An antibody Fv against a Lactobacillus S-layer protein

Arginine and lysine are awkward groups to recognize: their side chains are flexible, and their charged ends are costly to remove from water. This site on the S-layer protein C-terminal domain-containing protein from Lactobacillus mixes both with tyrosines and aliphatic residues, largely on loops, so a binder has to accommodate charged and nonpolar surface side by side.

Target sequence: MVYPETVRLTDGVLAYKLTDNQYVLAANIDGTLRKLKHNAYVYQTGSKRANHRLLRKGRYIRTYGAPYQFKNGKLYYRIGGPKKQYVKVRNFK

Starting Fv: VH: QVQLQESGGGLVQPRGSLKLSCAASGFTFSDYHMNWVRQAPGKGLEWVARIESEEMDYATYYADSVRDRFTISRDDSQSMLYLQMNNLKTEDTGIYYCVRITLEFGMDYWGQGTTLTVSS VL: DIQLTQSPSSLAVSAGEKVTMNCKSSQNLSDDPLFEDEDAWYRQKPGQSPKLLIYWASDRYSGVPDRFTGSGSGTDFTLTISSVQAEDLAVYYCKQSSKKDTFGGGTKLEIK

This is the structural model for those sequences.
Amino acid sequence: MVYPETVRLTDGVLAYKLTDNQYVLAANIDGTLRKLKHNAYVYQTGSKRANHRLLRKGRYIRTYGAPYQFKNGKLYYRIGGPKKQYVKVRNFK
Amino acid sequence: QVQLQESGGGLVQPRGSLKLSCAASGFTFSDYHMNWVRQAPGKGLEWVARIESEEMDYATYYADSVRDRFTISRDDSQSMLYLQMNNLKTEDTGIYYCVRITLEFGMDYWGQGTTLTVSS
Amino acid sequence: DIQLTQSPSSLAVSAGEKVTMNCKSSQNLSDDPLFEDEDAWYRQKPGQSPKLLIYWASDRYSGVPDRFTGSGSGTDFTLTISSVQAEDLAVYYCKQSSKKDTFGGGTKLEIK
């Protein structure tokens, strides 16, 4: 469809309705634009880099969903579409 | 103040071995990636190897010209960087620099270098 | 692997003159708009270790005089010295980073 509507869940979080009983969070689909406060590595998992490039401080980066916590205890945002690419949450603070 | 001091250079015959050291001070060594960069007499700069910080699980990278002959390592408790060089060739002759890498600036501090001569 | 070609290999100018030197990359590492050019410039005075001048193609490192200007993007990068001084006698190297670090061959600047 051309223009799916979002709905607001009871906790105030926006979602898209898929069926009568199924929803997907809007943040998981549309993403959230966030400004980097530090130069950032891009990770594939935990401390393993996804590539050998840096994201520069001051750029706006689209993140998807809630922060992930890997086994190292640190929090990451997912930034890649079909690829698993993560940036540490601390780089946006 | 940041300081990097290389040592262990000298005269070695071809196919010999030598280990270079770099003593670091004035910064939290374990937070930084480190490079070795060399310069043959009268020639340009050539990157040799990198070892990443503790956060990056000490991942290592090598120039093709030295892979399988050179080993970069570090001892964070002593703030030391090392380069073990085996099967040395005359082409390995030069000044070897210990180099600190920061995320913001890249290779922002260089030592004074130590000289390796590989001569038959 | 990246190859960097610097030009000219050497030049000689009088103090006060403007100098421009170039660095060409065999690859454009910034084909993703999310990533920016990580070109850097280093100065090595005779008998000294290299020192960082420019990072991220155009940013001056701390203590670098504003007569030094980096510019360019993609595969073509330039270092300009607007009014050369005697202490600028050196070899200048461009560098790009990826999995490996790559230096250009250098440009030797002499002062007449």
């Amino acid at each position: 469809m051309v223009y799916p509507e979002t709905v607001r869940l009871t906790d105030g979080v926006l979602a898209y309705k898929l069926t009568d009983n199924q929803y997907v969070l809007a943040a998981n689909i549309d993403g959230t634009l966030r400004k980097l406060k530090h130069n950032a590595y891009v990770y594939q998992t935990g401390s393993k880099r996804a590539n050998h490039r840096l994201l520069r401080k001051g750029r706006y980066i689209r993140t998807y969903g809630a922060p992930y916590q890997f086994k190292n205890g640190k929090l990451y945002y997912r930034i890649g579409g079909p690829k698993k690419q993560y940036v540490k949450v601390r780089n946006f603070k | 103040q940041v300081q990097l001091q290389e040592s262990g250079g000298g005269l070695v015959q071809p196919r010999g071995s030598l280990k270079l050291s770099c003593a670091a001070s004035g910064f939290t060594f374990s937070d930084y990636h480190m490079n070795w960069v060399r310069q043959a007499p009268g020639k340009g700069l050539e990157w040799v190897a990198r070892i990443e910080s503790e956060e990056m699980d000490y991942a290592t990278y090598y120039a093709d010209s030295v892979r399988d002959r050179f080993t970069i390592s570090r001892d964070d408790s002593q703030s030391m960087l090392y380069l073990q060089m085996n099967n040395l060739k005359t082409e390995d002759t030069g000044i070897y620099y210990c180099v600190r890498i920061t995320l913001e600036f890249g290779m922002d501090y260089w030592g004074q270098g130590t000289t390796l001569t590989v001569s038959s | 692997d990246i190859q960097l070609t610097q030009s000219p290999s050497s030049l000689a100018v009088s103090a006060g003159e403007k100098v421009t030197m170039n660095c060409k990359s065999s690859q454009n590492l910034s084909d993703d708009p999310l990533f920016e050019d990580e070109d850097a410039w280093y100065r090595q005075k005779p008998g000294q270790s290299p020192k960082l001048l420019i990072y991220w193609a155009s940013d001056r490192y701390s203590g670098v005089p504003d007569r030094f200007t980096g510019s360019g993007s993609g595969t073509d990068f330039t270092l300009t010295i607007s009014s050369v001084q005697a202490e600028d006698l050196a070899v200048y190297y461009c560098k790009q980073s990826s999995k490996k670090d790559t230096f250009g061959g250098g440009t030797k600047l002499e002062i007449k």

Every structure and outcome here is a computed prediction, and none comes from an experiment. Residues are numbered sequentially along each chain, without an antibody numbering scheme.

In the starting design, heavy-chain CDR-H2 faces target Tyr41, Tyr43, Arg49, Lys74 and Lys88. Light-chain CDR-L1 follows the target from Arg53 to Arg59.

The first mutant combines light-chain Glu36Asp and Ser98Thr, and scores above the starting design. In CDR-L1, Glu36 forms salt bridges with target Arg56 and Arg59 and a backbone hydrogen bond with Arg53. The shorter aspartate keeps the Arg59 bridge and still rests against Arg56. In CDR-L3, Ser98 only grazes target His52, whereas threonine lies against Arg53, which also gains a salt bridge from light-chain Asp31. Either substitution could be responsible, and both enter the running best.

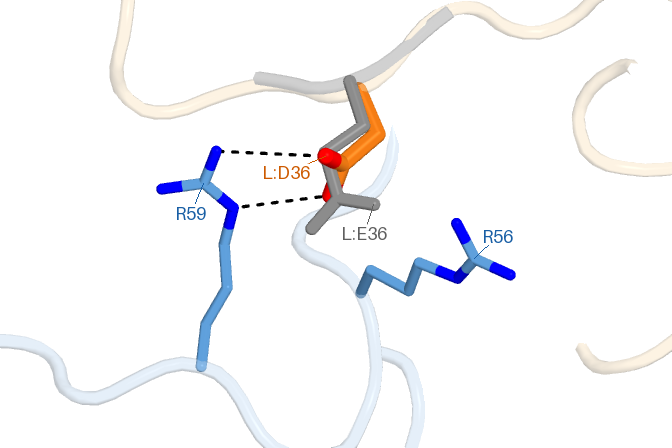
Light-chain Glu36Asp beside target Arg56 and Arg59, with the old side chain gray, the new one orange and the target's residues blue. Throughout, dashed lines are the polar contacts of just the one model drawn; only those that persist from model to model count as bonds in the text.

Reversing one of them, light-chain Asp36Glu, gives a mutant that scores below the running best. Glutamate pairs with target Arg56 in place of Arg59. Since the charge is unchanged, reach appears to matter, with the shorter acid better placed for Arg59.

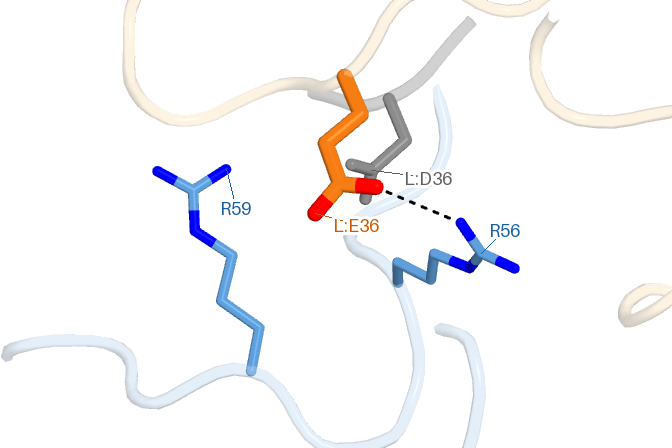
Light-chain Asp36Glu with target Arg56 and Arg59.

Light-chain Asp36Trp scores far below the running best. No reliable binding arrangement emerges, so the new contacts are unknown. Tryptophan cannot reproduce the salt bridge to target Arg59, and its bulk may also crowd the loop.

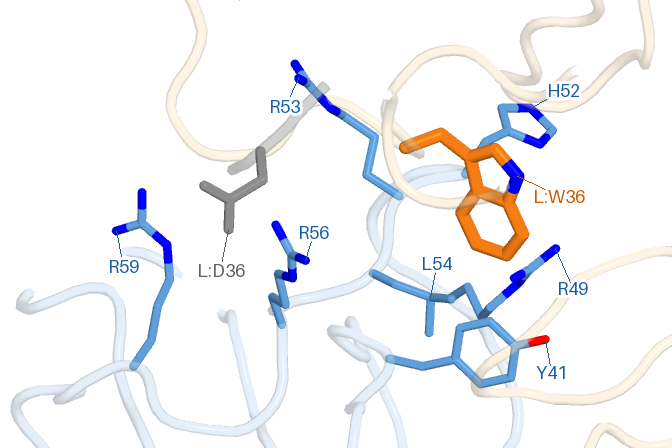
Light-chain Asp36Trp, laid onto the earlier design's pose, with target residues including Arg53, Arg56 and Arg59.

Together, heavy-chain Glu55Asp and light-chain Phe35Tyr score far below the running best. Beforehand, Glu55 in CDR-H2 pairs with target Lys88, and Phe35 in CDR-L1 nestles among target Val42, Arg53, Leu54 and Leu55. The mutant cannot be placed with confidence. A shortened acid might fall short of the lysine, or a hydroxyl might be unwelcome in the largely nonpolar patch, but the effects cannot be separated.

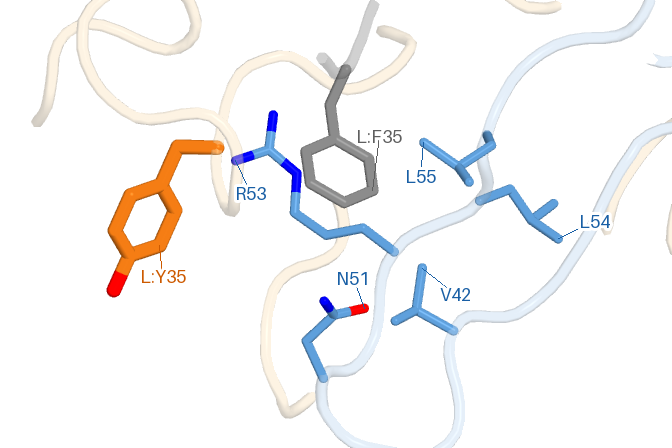
Light-chain Phe35Tyr, superimposed on the earlier pose, with target Val42, Arg53, Leu54 and Leu55.

With light-chain Pro33Gln, the design scores far below the running best. Pro33 hydrogen-bonds through its backbone to target Arg59, while the mutant's placement is too uncertain to assign contacts. Glutamine has the same backbone carbonyl, so the likelier loss is the proline ring's restraint on CDR-L1.

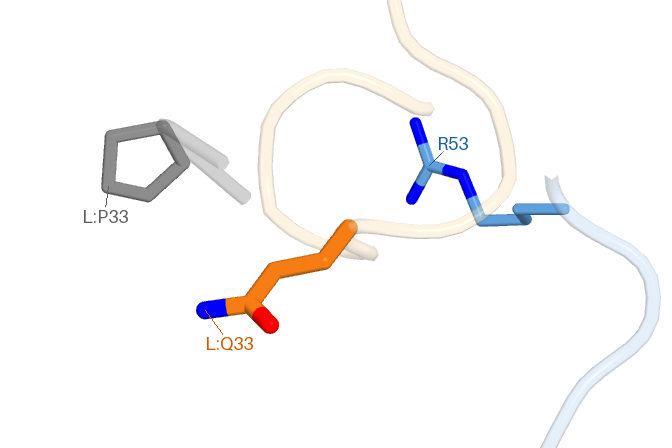
Light-chain Pro33Gln, overlaid on the earlier pose, with target Arg53.

Heavy-chain Glu55Asn scores far below the running best and yields no dependable model of the complex. Asparagine is shorter and neutral, and cannot form glutamate's salt bridge with target Lys88. Charge, reach or both probably matter here.

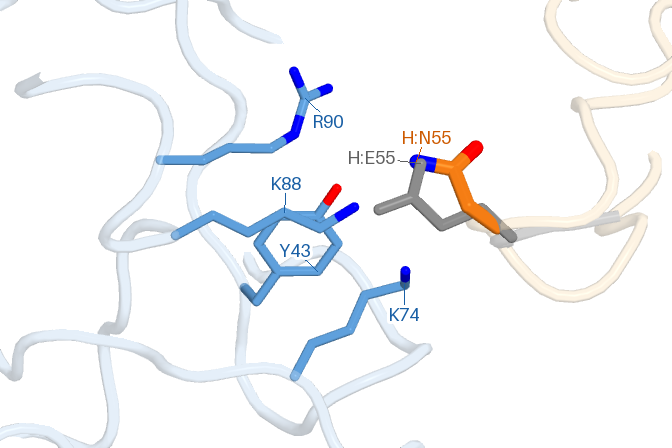
Heavy-chain Glu55Asn, laid onto the earlier pose, with target Tyr43, Lys74, Lys88 and Arg90.

The light-chain Pro33Asn mutant scores far below the running best. Its position on the target is unresolved, as is the fate of the backbone bond to target Arg59. That amides of different lengths fare alike supports the inference that proline shapes this loop.

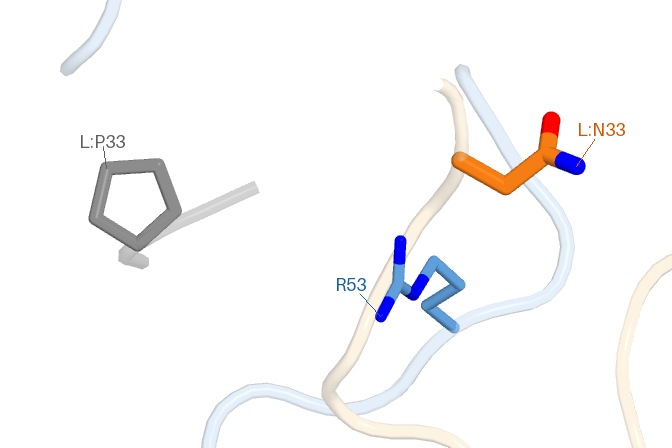
Light-chain Pro33Asn, superimposed on the earlier pose, with target Arg53.

Heavy-chain Met56Glu scores above the running best and is carried forward. Methionine at this CDR-H2 position simply leans on target Tyr43 and Arg49. Glutamate lies against target Tyr41, hydrogen-bonds to Tyr43 and forms salt bridges with Arg49 and Lys88. Nearby, heavy-chain Arg50 gains a hydrogen bond to target Tyr41, and heavy-chain Glu55 gains backbone hydrogen bonds to target Lys74 and Lys88. Glutamate seems to suit this spot because its methylenes preserve packing while its carboxylate satisfies the surrounding donors and charges.

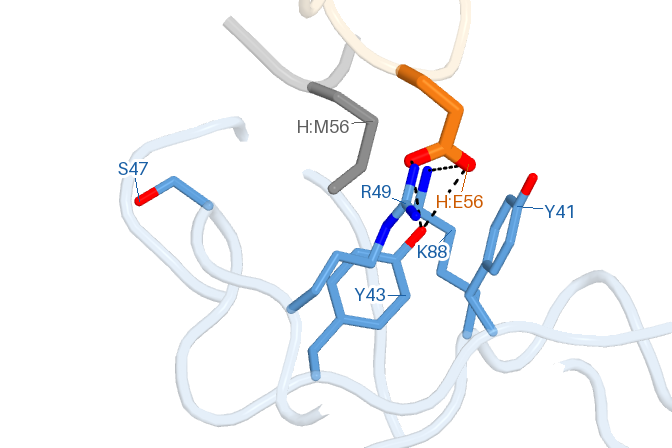
Heavy-chain Met56Glu among target Tyr41, Tyr43, Arg49 and Lys88.

In CDR-H3, heavy-chain Thr102Asp scores above the running best and is retained. Neither threonine nor aspartate makes lasting contact with the target. However, heavy-chain Glu104 gains a hydrogen bond to target Asn39 and a salt bridge with Arg56, while heavy-chain Arg50 loses its bond to target Tyr41. The benefit is presumably indirect, through loop conformation or added negative charge near a basic surface.

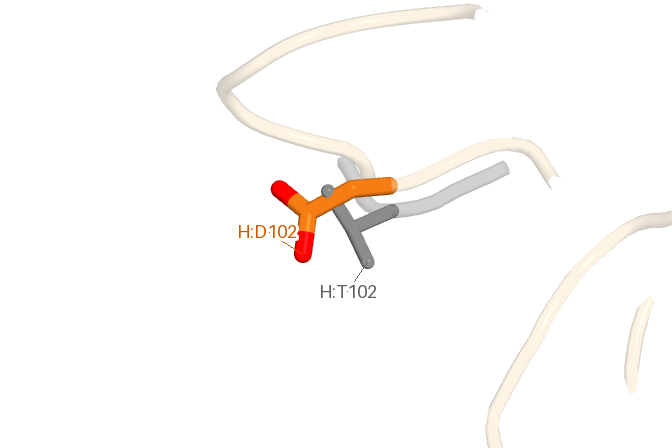
Heavy-chain Thr102Asp, with no target residue near enough to be drawn.

The substitution heavy-chain Glu55Thr scores below the running best. By now Glu55 forms salt bridges with target Lys74, Lys88 and Arg90, and also lies along Arg90. Threonine preserves only the backbone hydrogen bonds to the lysines, suggesting that the main chain cannot make up for a missing carboxylate.

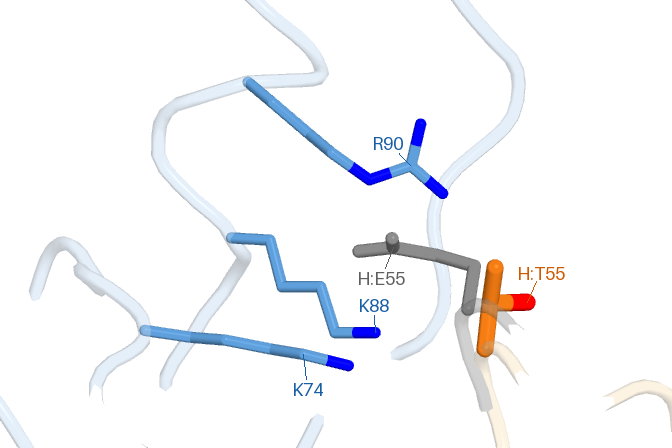
Heavy-chain Glu55Thr with target Lys74, Lys88 and Arg90.

A mutant carrying light-chain Leu29Met and Asp36Tyr scores below the running best. Methionine keeps leucine's backbone hydrogen bond from CDR-L1 to target Arg53. Tyrosine trades the salt bridge with target Arg59 for packing against Arg56 and Arg59. Elsewhere, light-chain Thr98 leaves target Arg53 and light-chain Lys99 settles against target His52. The lost ion pair is a plausible cause, though neither substitution is tested alone.

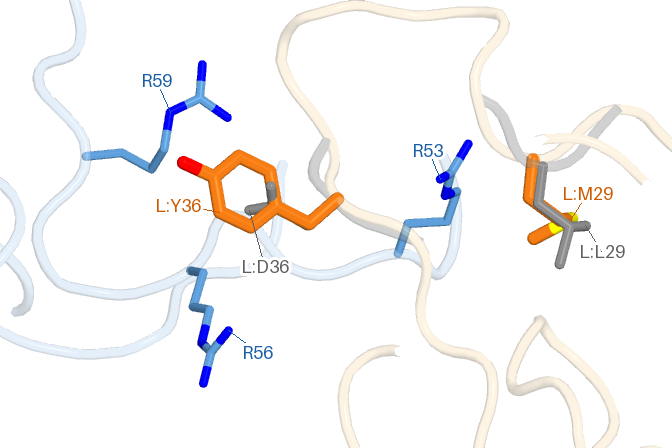
Light-chain Leu29Met and Asp36Tyr with target Arg53, Arg56 and Arg59.

Heavy-chain Asp57Glu with light-chain Lys99His scores about level with the running best, and neither is kept. The longer acid in CDR-H2 exchanges a salt bridge with target Lys74 for hydrogen bonds to Ser47 and Asn72. In CDR-L3, histidine only brushes target His52, as lysine does. The new polar contacts may roughly repay the lost one.

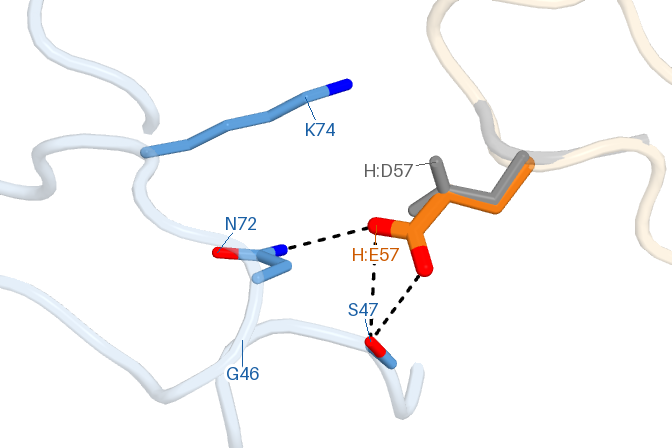
Heavy-chain Asp57Glu with target Ser47, Asn72 and Lys74.

When light-chain Phe35Gln accompanies light-chain Asp36Tyr, the mutant scores far below the running best. Glutamine touches target Arg53 but gives up the phenyl ring's contacts with Val42, Leu54 and Leu55. Tyrosine loses the bridge to target Arg59 and merely skims the nearby arginines. Heavy-chain Tyr61 and light-chain Thr98 also lose packing, although light-chain Lys99 gains some. The drop exceeds that of the earlier Tyr36 mutant, which points to the missing ring without isolating it.

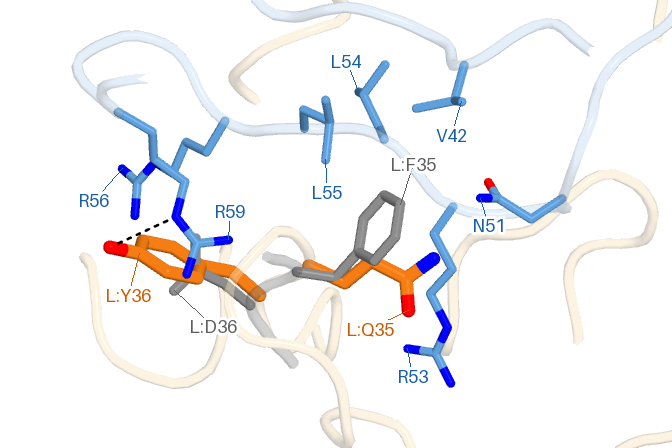
Light-chain Phe35Gln and Asp36Tyr with target Val42, Arg53, Leu54, Leu55, Arg56 and Arg59.

Light-chain Phe35Trp scores below the running best. Tryptophan meets target Val42, Arg53, Leu54 and Leu55 just as phenylalanine does, and light-chain Leu34 even gains contact with target Leu55 and Ile61. The contacts do not explain the decline, though the larger ring may fit less comfortably.

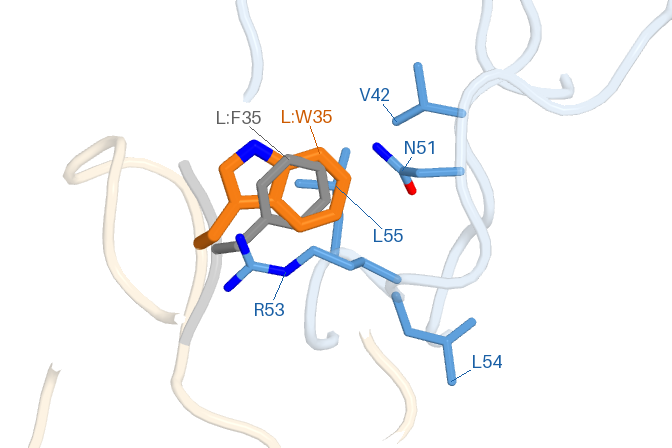
Light-chain Phe35Trp with target Val42, Arg53, Leu54 and Leu55.

The pairing of heavy-chain Glu56Met and Asp57Thr scores far below the running best. Methionine rests on target Tyr41, Tyr43 and Arg49, without glutamate's hydrogen bond or salt bridges. Threonine makes no persistent contact where aspartate pairs with target Lys74, and heavy-chain Glu55 lets go of that lysine too. The earlier single substitution at position 56 implicates methionine, and removing the neighbouring acid may deepen the loss.

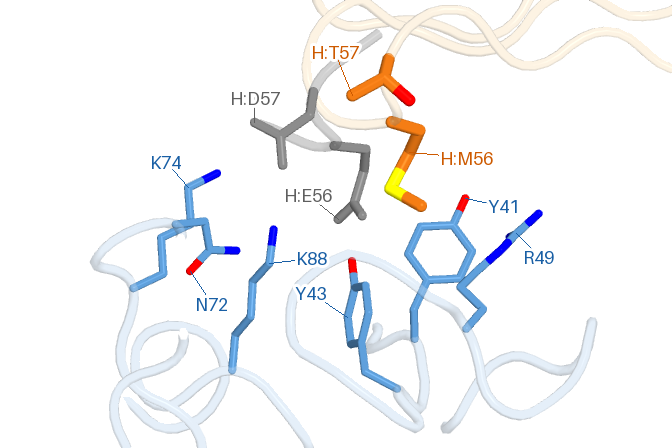
Heavy-chain Glu56Met and Asp57Thr with target Tyr41, Tyr43, Arg49, Lys74 and Lys88.

Light-chain Leu29Gln scores roughly even with the running best and is not adopted. Glutamine keeps the backbone hydrogen bond to target Arg53 and adds packing against it. That arginine gains polar contacts with light-chain Asp36 and Glu38 but loses its contact with light-chain Thr98. Position 29 appears to act mainly through its backbone.

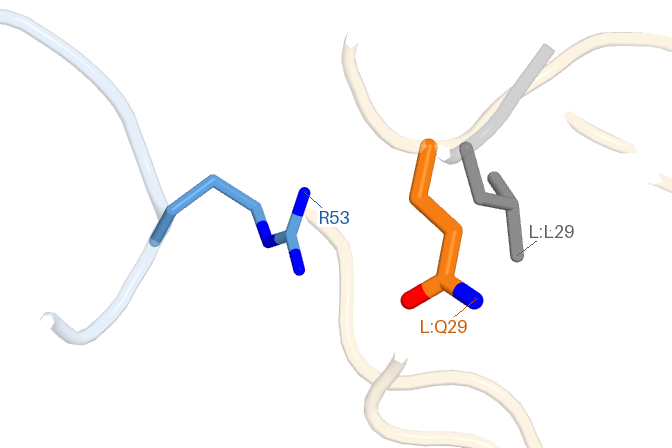
Light-chain Leu29Gln beside target Arg53.

The best design overall carries light-chain Glu36Asp and Ser98Thr with heavy-chain Met56Glu and Thr102Asp, and scores far above the start. Its interface is predicted with moderate confidence and leaves heavy-chain Arg50 close to the like-charged target Arg49.

Final Fv: VH: QVQLQESGGGLVQPRGSLKLSCAASGFTFSDYHMNWVRQAPGKGLEWVARIESEEEDYATYYADSVRDRFTISRDDSQSMLYLQMNNLKTEDTGIYYCVRIDLEFGMDYWGQGTTLTVSS VL: DIQLTQSPSSLAVSAGEKVTMNCKSSQNLSDDPLFDDEDAWYRQKPGQSPKLLIYWASDRYSGVPDRFTGSGSGTDFTLTISSVQAEDLAVYYCKQSTKKDTFGGGTKLEIK

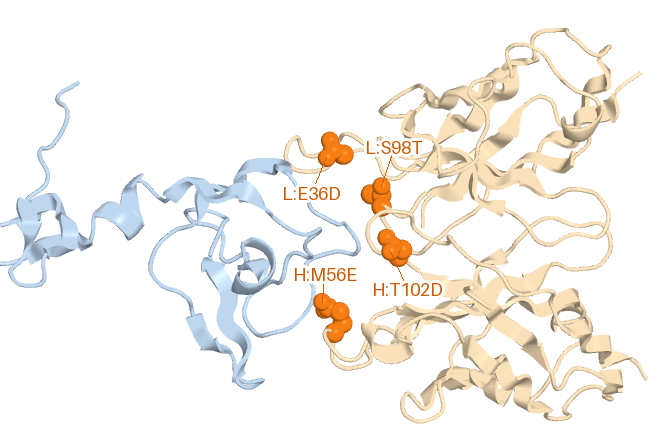
The whole final complex, with the target pale blue, the binder pale orange and the side chains that differ from the start as orange spheres.

The predictions favor a binder that sets well-placed acids around a compact nonpolar contact. On the heavy chain, they favor Glu55 facing target Lys74, Lys88 and Arg90, and Glu56 facing target Tyr43, Arg49 and Lys88. Heavy-chain position 57 appears to accept either acid, and Asp102 seems to help indirectly. On the light chain, they favor Phe35 against target Val42, Leu54 and Leu55, the short acid Asp36 toward target Arg59, and Pro33, probably for loop shape. Light-chain position 29 is more forgiving.

The changes they disfavor are neutral replacements for the CDR-H2 glutamates, amides in place of light-chain Pro33, longer or aromatic side chains at light-chain position 36, and a larger ring or, less certainly, a more polar side chain at light-chain position 35.